Mutating a minibinder against a PemK/MazF family toxin

The target is a type II toxin-antitoxin system PemK/MazF family toxin from Lactobacillaceae.

Target sequence: MYHQGDIVLADLSPVVGHEQNGYRPLLIVSSNDFNEFTRLVKIVPITTTNNGFPLHLALPEHLKVHGFIMTEHERTLDLNQRPNRKVEECPEETLSQALDMIFDTYK

Starting binder sequence: DAFEEALEELFELIEEDEEGELLEELILIFATSDGDDEVLYRKMSAFARKNGVDVSGFTLEQLNKLGNEVLQRALEAKQ

Co-folded model of the target and the binder:
């Protein structure tokens, strides 16, 4: 079961298994109720590139995955159809900040 | 051929590692490569060498494909 706040490595290529470098770290931002009800997740990808863009949120340095959450790149995915593996959990403070930034893109 | 031999070798090493440390290392190689083929190539080259798998003569494309295939098989086997 996928949980809000999970950091997951998943193949995000357009055709699963067709791209040699399609695996990306992502943060699950959708609620547990949404995930269970729909069997989908809403995610934001994570990049190591620091370009100073205001909607990129830095991950805490102690995590296994390093980089920035790209809050402007929210997607809906069916992770049951893509190879994936949970890596770790995003700290609650960082998750809350990411959710606030995502919500700002809708208001 | 050399690609299939390397693929089987790496996959078997990962499957035989009961503690899952090799799979975790491979997962982090991809999670930290940021979609950069040269970064992935460098990290995959080091990973294969560390584990005694001969990838001499592999192009960037072959080695990156190797890493992707090993990872995909390992994730599918654990589902």
């Amino acid at each position: 079961m996928y949980h809000q706040g999970d950091i997951v490595l998943a193949d995000l290529s357009p055709v699963v298994g067709h791209e040699q470098n399609g695996y990306r770290p992502l943060l699950i931002v959708s609620s547990n109720d949404f995930n269970e009800f729909t069997r989908l997740v809403k995610i934001v990808p994570i990049t190591t590139t620091n370009n100073g863009f205001p909607l990129h949120l830095a991950l805490p340095e102690h995590l296994k995955v390093h980089g920035f959450i790209m809050t402007e790149h929210e997607r809906t995915l069916d992770l049951n159809q893509r190879p994936n593996r949970k890596v770790e959990e995003c700290p609650e403070e960082t998750l809350s900040q990411a959710l606030d930034m995502i919500f700002d893109t809708y208001k | 051929d050399a690609f299939e031999e390397a693929l089987e070798e790496l996959f078997e090493l990962i499957e035989e590692d009961e503690e899952g440390e090799l799979l975790e290392e491979l997962i982090l190689i991809f999670a930290t490569s940021d979609g950069d083929d040269e970064v992935l190539y460098r990290k995959m080259s080091a990973f294969a060498r560390k584990n005694g798998v001969d990838v001499s003569g592999f192009t960037l494309e072959q080695l990156n494909k190797l890493g992707n295939e090993v990872l995909q098989r390992a994730l599918e086997a654990k589902q």

Every structure and outcome here is computed, so each verdict reflects a predicted interface rather than an assay.

The first mutant is A31V+D36Y+L60V+L75S. The binder's Leu75, on helix 4, packs against target Tyr23, Pro83, Asn84 and Arg85. Its Ala31 grazes target Leu9, Pro25 and Val65, its Asp36 grazes target Asn21, and its Leu60 makes no steady contact. This variant is predicted to lose a great deal of affinity, and the starting sequence remains the working design. No reliable pose emerges. Replacing a well-packed leucine with a small, polar serine is a likely cause, though the other mutations may contribute.

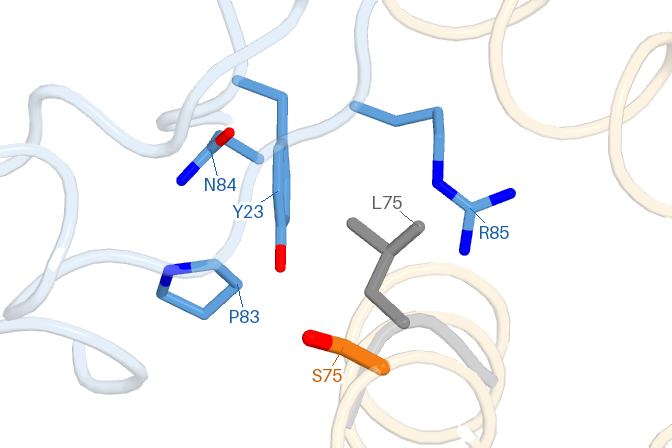
L75S, overlaid on the earlier pose, with the old side chain gray, the new one orange, and target Tyr23, Pro83, Asn84 and Arg85 blue. In every panel, a dashed line is a polar contact in that particular model; the text goes by what most predictions agree on, which may be fewer bonds.

In D34G+K65R, the binder's loop residue Asp34 starts out hydrogen-bonded to target Thr47, Thr48 and Thr49, while its Lys65 brushes target Gln20. The pair is predicted to favor binding and becomes the working design. Gly34 only skims the threonine loop, and Arg65 has no steady partner. Elsewhere, binder Asn68 and Gln72 gain hydrogen bonds to target Tyr23, while binder Glu24 loses a salt bridge to target Lys64 and binder Leu40 leaves target Asn21. Perhaps a flexible glycine lets the helices settle better.

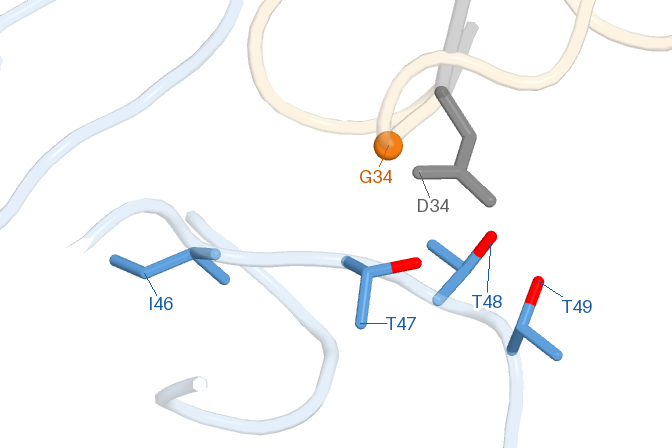
D34G beside target Ile46, Thr47, Thr48 and Thr49.

I27Y+Q79W changes the binder's Ile27, which packs from helix 2 onto target Leu9 and Arg85, and its terminal Gln79, which barely reaches target Pro83. The mutant is expected to show much weaker binding than the working design. It has no convincing pose. Both replacements are bulky, but I suspect the tyrosine more, since it must fit within the interface while a chain end can usually move aside.

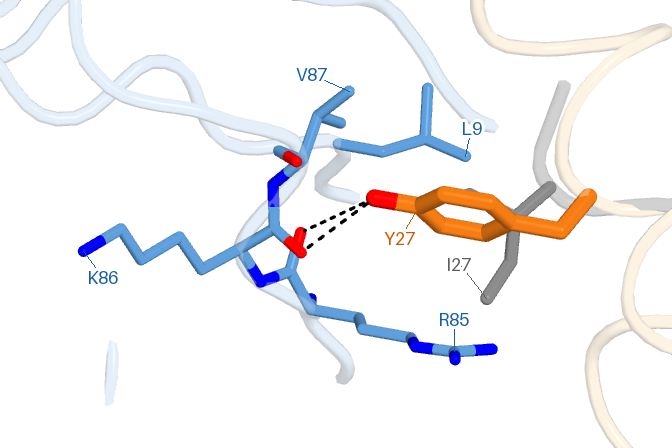
I27Y with target Leu9, Arg85, Lys86 and Val87.

E24D+I27V+L75I makes conservative changes to the binder. Glu24 grazes target Arg85, Ile27 sits on target Leu9 and Arg85, and Leu75 on target Tyr23, Pro83 and Asn84. Here the modelled binder ends up binding better, and all three mutations carry forward. Asp24 forms a salt bridge with target Arg85, and binder Leu23 now packs on the same arginine. Val27 keeps its partners and Ile75 retains Pro83 and Asn84, although binder Asn68 and Gln72 lose their hydrogen bonds to target Tyr23. A closer fit around Arg85 plausibly outweighs that loss.

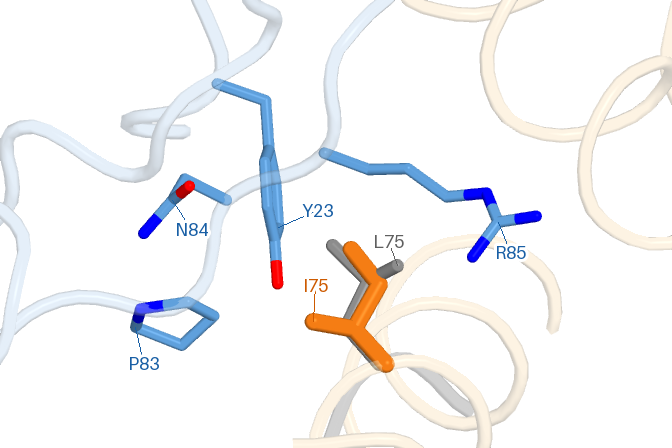
L75I with target Tyr23, Pro83, Asn84 and Arg85.

G34D+E61D restores the binder's loop aspartate, where Gly34 lightly touches target Thr48, and shortens its Glu61, which has no steady contact. Applied to this binder, the pair yields a looser predicted complex and is set aside. Asp34 again hydrogen-bonds to target Thr47 and Thr48, and Asp61 finds no partner. Those bonds may not repay the cost of stripping water from a carboxylate, or aspartate may simply suit helix 4 less well than glutamate.

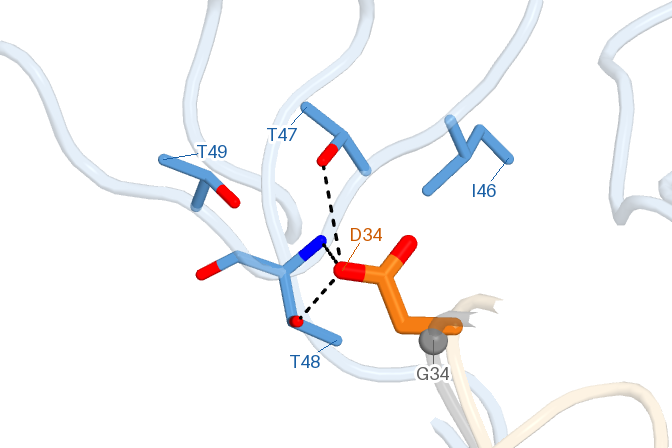
G34D near target Ile46, Thr47, Thr48 and Thr49.

L23Q+L28G replaces two leucines on the binder's helix 2: Leu23, lying against target Arg85, and Leu28, against target Lys64. In silico, this should lower affinity, so the working design stands. Gln23 barely reaches the arginine and Gly28 holds nothing. Binder Ala31 and Thr32 pick up contacts around target Val65 and His66, including a backbone hydrogen bond, but apparently too little to compensate. Arginine and lysine have long aliphatic stems, which the leucines probably cover well.

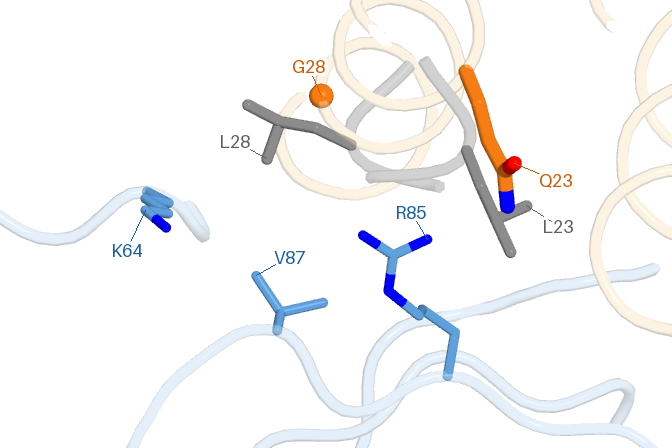
L23Q and L28G with target Lys64, Arg85 and Val87.

L13I+G34D+E61D revisits the earlier pair and adds a mutation in helix 1. Of the binder residues replaced, only Gly34 touches the target, faintly, at Thr48. The variant loses predicted affinity and is dropped. Asp34 bonds to target Thr47, Thr48 and Thr49, Asp61 grazes target Gln20, and Ile13 stays out of contact. The contacts do not explain the loss, but they show that extra hydrogen bonds need not mean a better design.

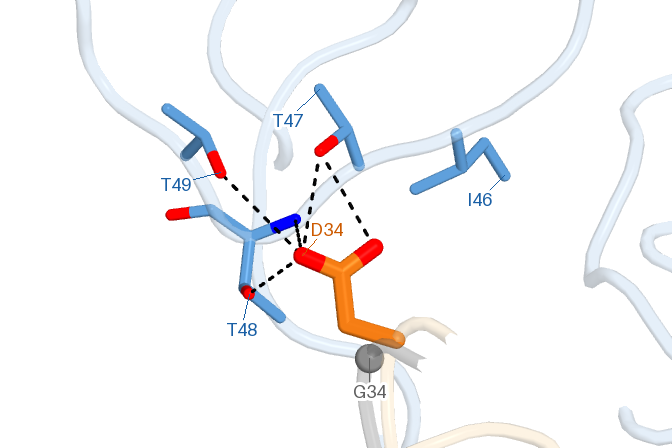
G34D alongside target Ile46, Thr47, Thr48 and Thr49.

L23R+D37E alters the binder's Leu23, packed on target Arg85, and its Asp37, which brushes target Gln20 from helix 3. These mutations are predicted to disfavor binding strongly. The mutant cannot be placed with confidence. Setting an arginine against the target's own arginine probably trades nonpolar packing for charge repulsion, though the longer acid at 37 may also matter.

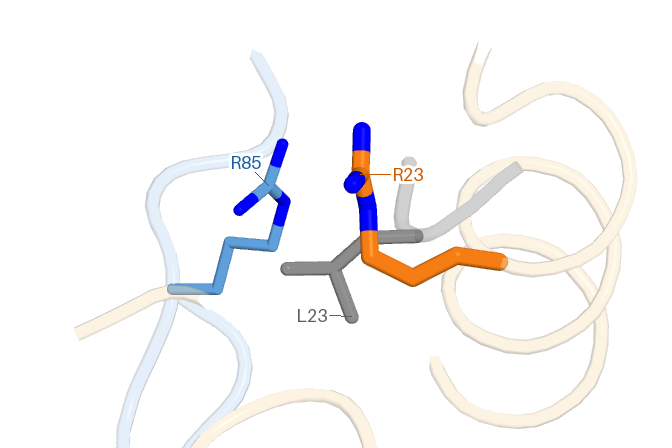
L23R next to target Arg85.

In L23Q+D24S+I75R+E76N, the binder's Leu23 and Asp24 are the residues that pack on and pair with target Arg85. Its Ile75 rests on target Pro83 and Asn84, and its Glu76 grazes that proline. The mutant is expected to bind far more weakly than the working design. No dependable pose is found, plausibly because both helices lose their footing at once: the salt bridge goes, and polar side chains replace hydrophobic ones.

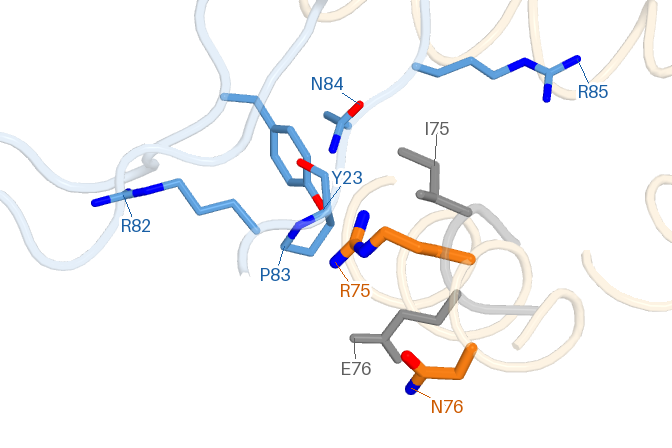
I75R and E76N, overlaid on the earlier pose, with target Tyr23, Arg82, Pro83, Asn84 and Arg85.

A31I+N68G enlarges the binder's Ala31, in light contact with target Leu9, Pro25, Val65 and Val87, and trims its Asn68, which grazes target Asn21 and Tyr23. With this pair, the modelled binder ends up binding much worse. Ile31 does pack on target Leu9, Val65 and Val87, but binder Val27 loses target Arg85 and binder Phe30 loses target Leu9. Gly68 only skims target Tyr23. The isoleucine may prop helix 2 away from the surface, and the glycine may weaken helix 4.

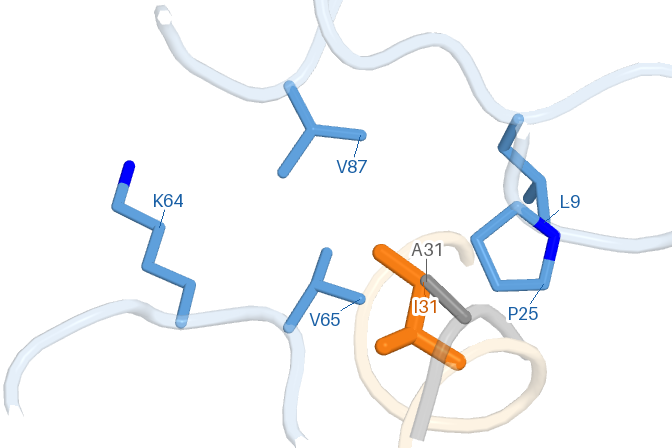
A31I among target Leu9, Pro25, Lys64, Val65 and Val87.

F30K+A31F+L71A changes the binder's Phe30, packed on target Leu9 and Tyr23, its Leu71, also on that tyrosine, and its Ala31, near target Leu9, Pro25, Val65 and Val87. The combination is predicted to yield a far looser binder. There is no trustworthy pose. The mutant likely strips hydrophobic cover from the tyrosine while crowding position 31, where valine and isoleucine also accompany large predicted losses.

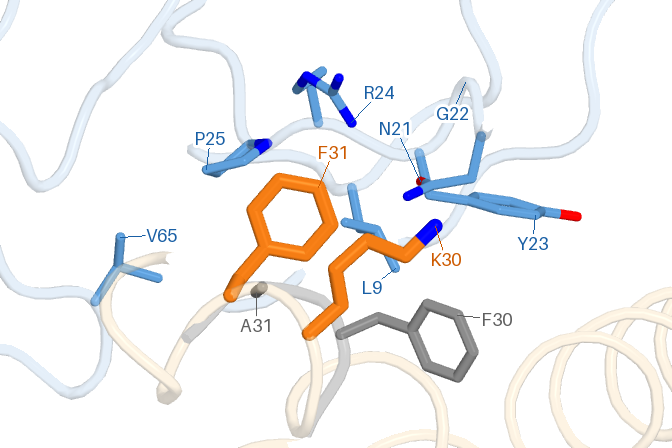
A31F and F30K, overlaid on the earlier pose, with target Leu9, Asn21, Tyr23, Pro25 and Val65.

L28E+G34I+G35S+I75K replaces the binder's Leu28, on target Lys64, its Ile75, on target Pro83 and Asn84, and its loop glycines, which brush target Thr48 and Arg24 respectively. In silico, this should lower affinity sharply. The prediction settles on no clear pose. Glutamate could in principle pair with the target's lysine, but any such benefit seems swamped by lost packing, a stiffer loop, or a positive charge near target Arg85.

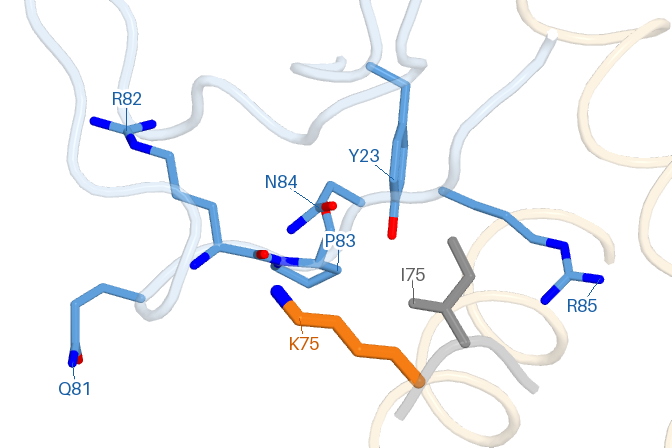
I75K, overlaid on the earlier pose, with target Tyr23, Arg82, Pro83, Asn84 and Arg85.

L23F+D24Y puts aromatic rings in place of the binder's Leu23, which packs on target Arg85, and its Asp24, which forms the salt bridge to it. The variant is predicted to lose much of its affinity. Again no firm pose results. Rings can stack on arginine, but these remove the complementary charge and may be too bulky for the space.

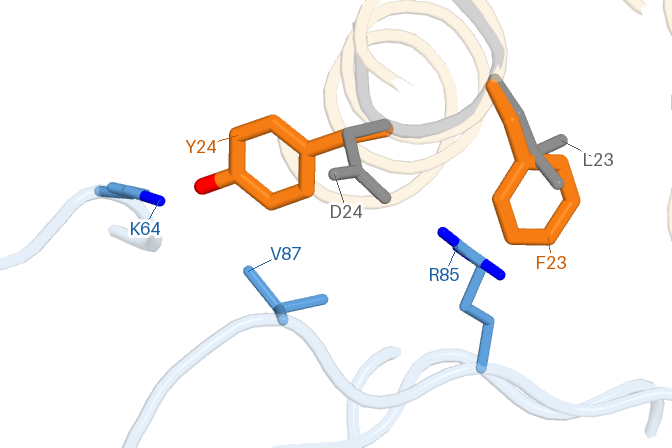
D24Y and L23F, overlaid on the earlier pose, with target Lys64, Arg85 and Val87.

G20N+V39I+L66I+Q72G involves the binder's Gly20, just touching target Arg85, its Gln72, grazing target Tyr23 and Pro83, and its Val39 and Leu66, which have no steady target contact. The set is predicted to favor binding and becomes the working design. Asn20 still only brushes the arginine, Gly72 skims the tyrosine, and neither isoleucine engages the target. Binder Asn68, however, now packs on target Tyr23. Removing the glutamine may let helix 4 approach more closely, but the contacts say little and no mutation can be credited alone.

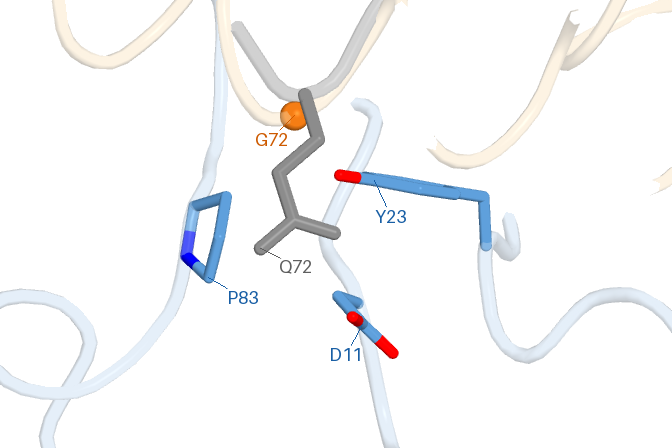
Q72G with target Asp11, Tyr23 and Pro83.

G34D+R42E+E61D+N68G acts on a binder whose Glu61 now packs on target Gln20 and whose Asn68 lies on target Tyr23. Its Gly34 grazes target Thr48, and its Arg42 has no steady partner. The mutant is expected to show weaker binding than the working design and is not kept. Asp34 regains its bonds to the threonines, but Asp61 and Gly68 barely reach their partners, and Glu42 makes no lasting contact. Lost packing along helix 4 could account for the result.

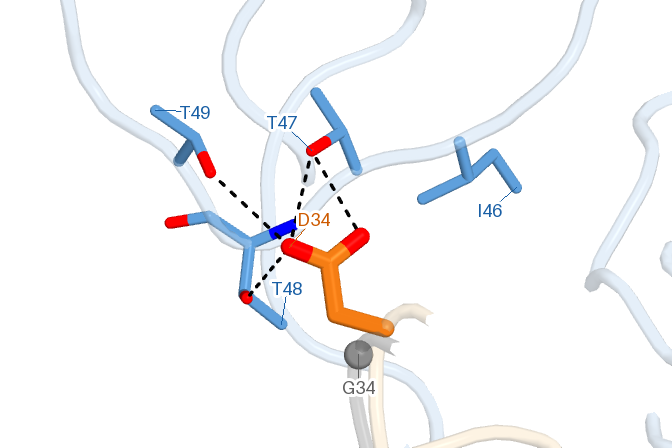
G34D facing target Ile46, Thr47, Thr48 and Thr49.

L28Q+E61S+R65Y+L71Y changes the binder's Leu28, Glu61 and Leu71, packed respectively on target Lys64, Gln20 and Tyr23, along with its Arg65, which lacks a steady contact. In this case the binder ends up with far worse predicted binding. Its pose is unresolved. The shorter serine and the polar glutamine probably give up packing, while tyrosine may be too large at 71.

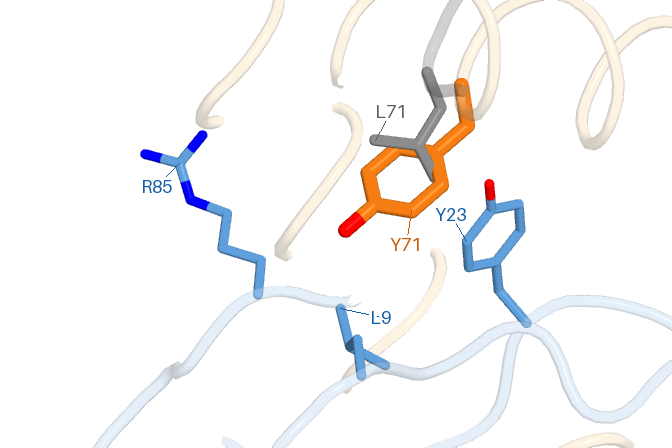
L71Y with target Leu9, Tyr23 and Arg85.

D37Y+E61Q replaces the binder's Asp37, now without a steady contact, and its Glu61, which lies against target Gln20. The pair is predicted to yield a much looser binder. Tyr37 packs on target Asn21, while Gln61 loses hold of target Gln20. That exchange hardly explains so large a drop. Both mutations remove negative charge, which might matter against an interface bearing several basic residues.

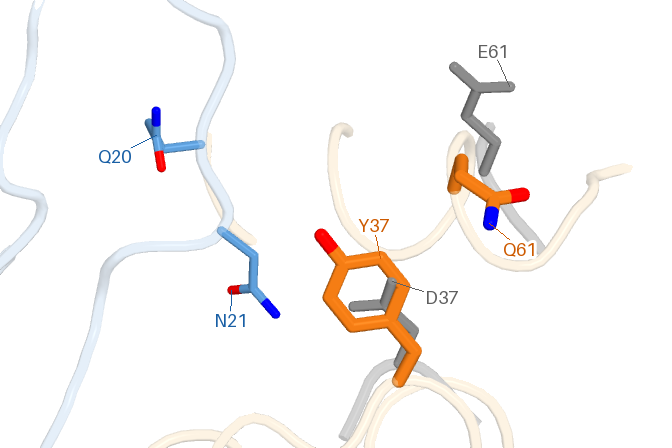
D37Y and E61Q with target Gln20 and Asn21.

The best design overall is the working design that carries D34G+K65R, E24D+I27V+L75I and G20N+V39I+L66I+Q72G. It is predicted to bind far better than the start, with a confidently modelled interface.

Final binder sequence: DAFEEALEELFELIEEDEENELLDELVLIFATSGGDDEILYRKMSAFARKNGVDVSGFTLEQLNRIGNEVLGRAIEAKQ

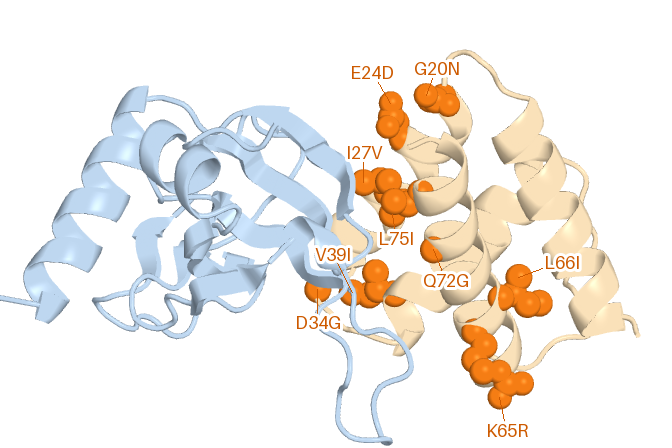
The whole final complex, with the target pale blue, the binder pale orange, and side chains that differ from the start as orange spheres.

The predictions favor a binder that lays helices 2 and 4 across the target's strands with closely fitting, mostly hydrophobic side chains. On helix 2, that means leucine at 23 and aspartate at 24 for target Arg85, a compact valine at 27 for Leu9 and Arg85, leucine at 28 for Lys64, and phenylalanine at 30 for Leu9, Asn21 and Tyr23. On helix 4, it means glutamate at 61 for target Gln20, asparagine at 68 and leucine at 71 for Tyr23, and isoleucine at 75 for Pro83 and Asn84. Binder Leu40 adds packing on target Asn21 from helix 3.

They also favor keeping the binder small at 31 and glycine at 34, even at the cost of hydrogen bonds to the target's threonines. The changes to avoid are large aromatics at binder positions 23, 24, 27 and 71, polar or charged replacements for the packing residues, positive charge near target Arg85, and loss of the acid at 24 or the glutamate at 61. Because every mutant combines several mutations, these preferences are inferred from the pattern of results, and none is established on its own.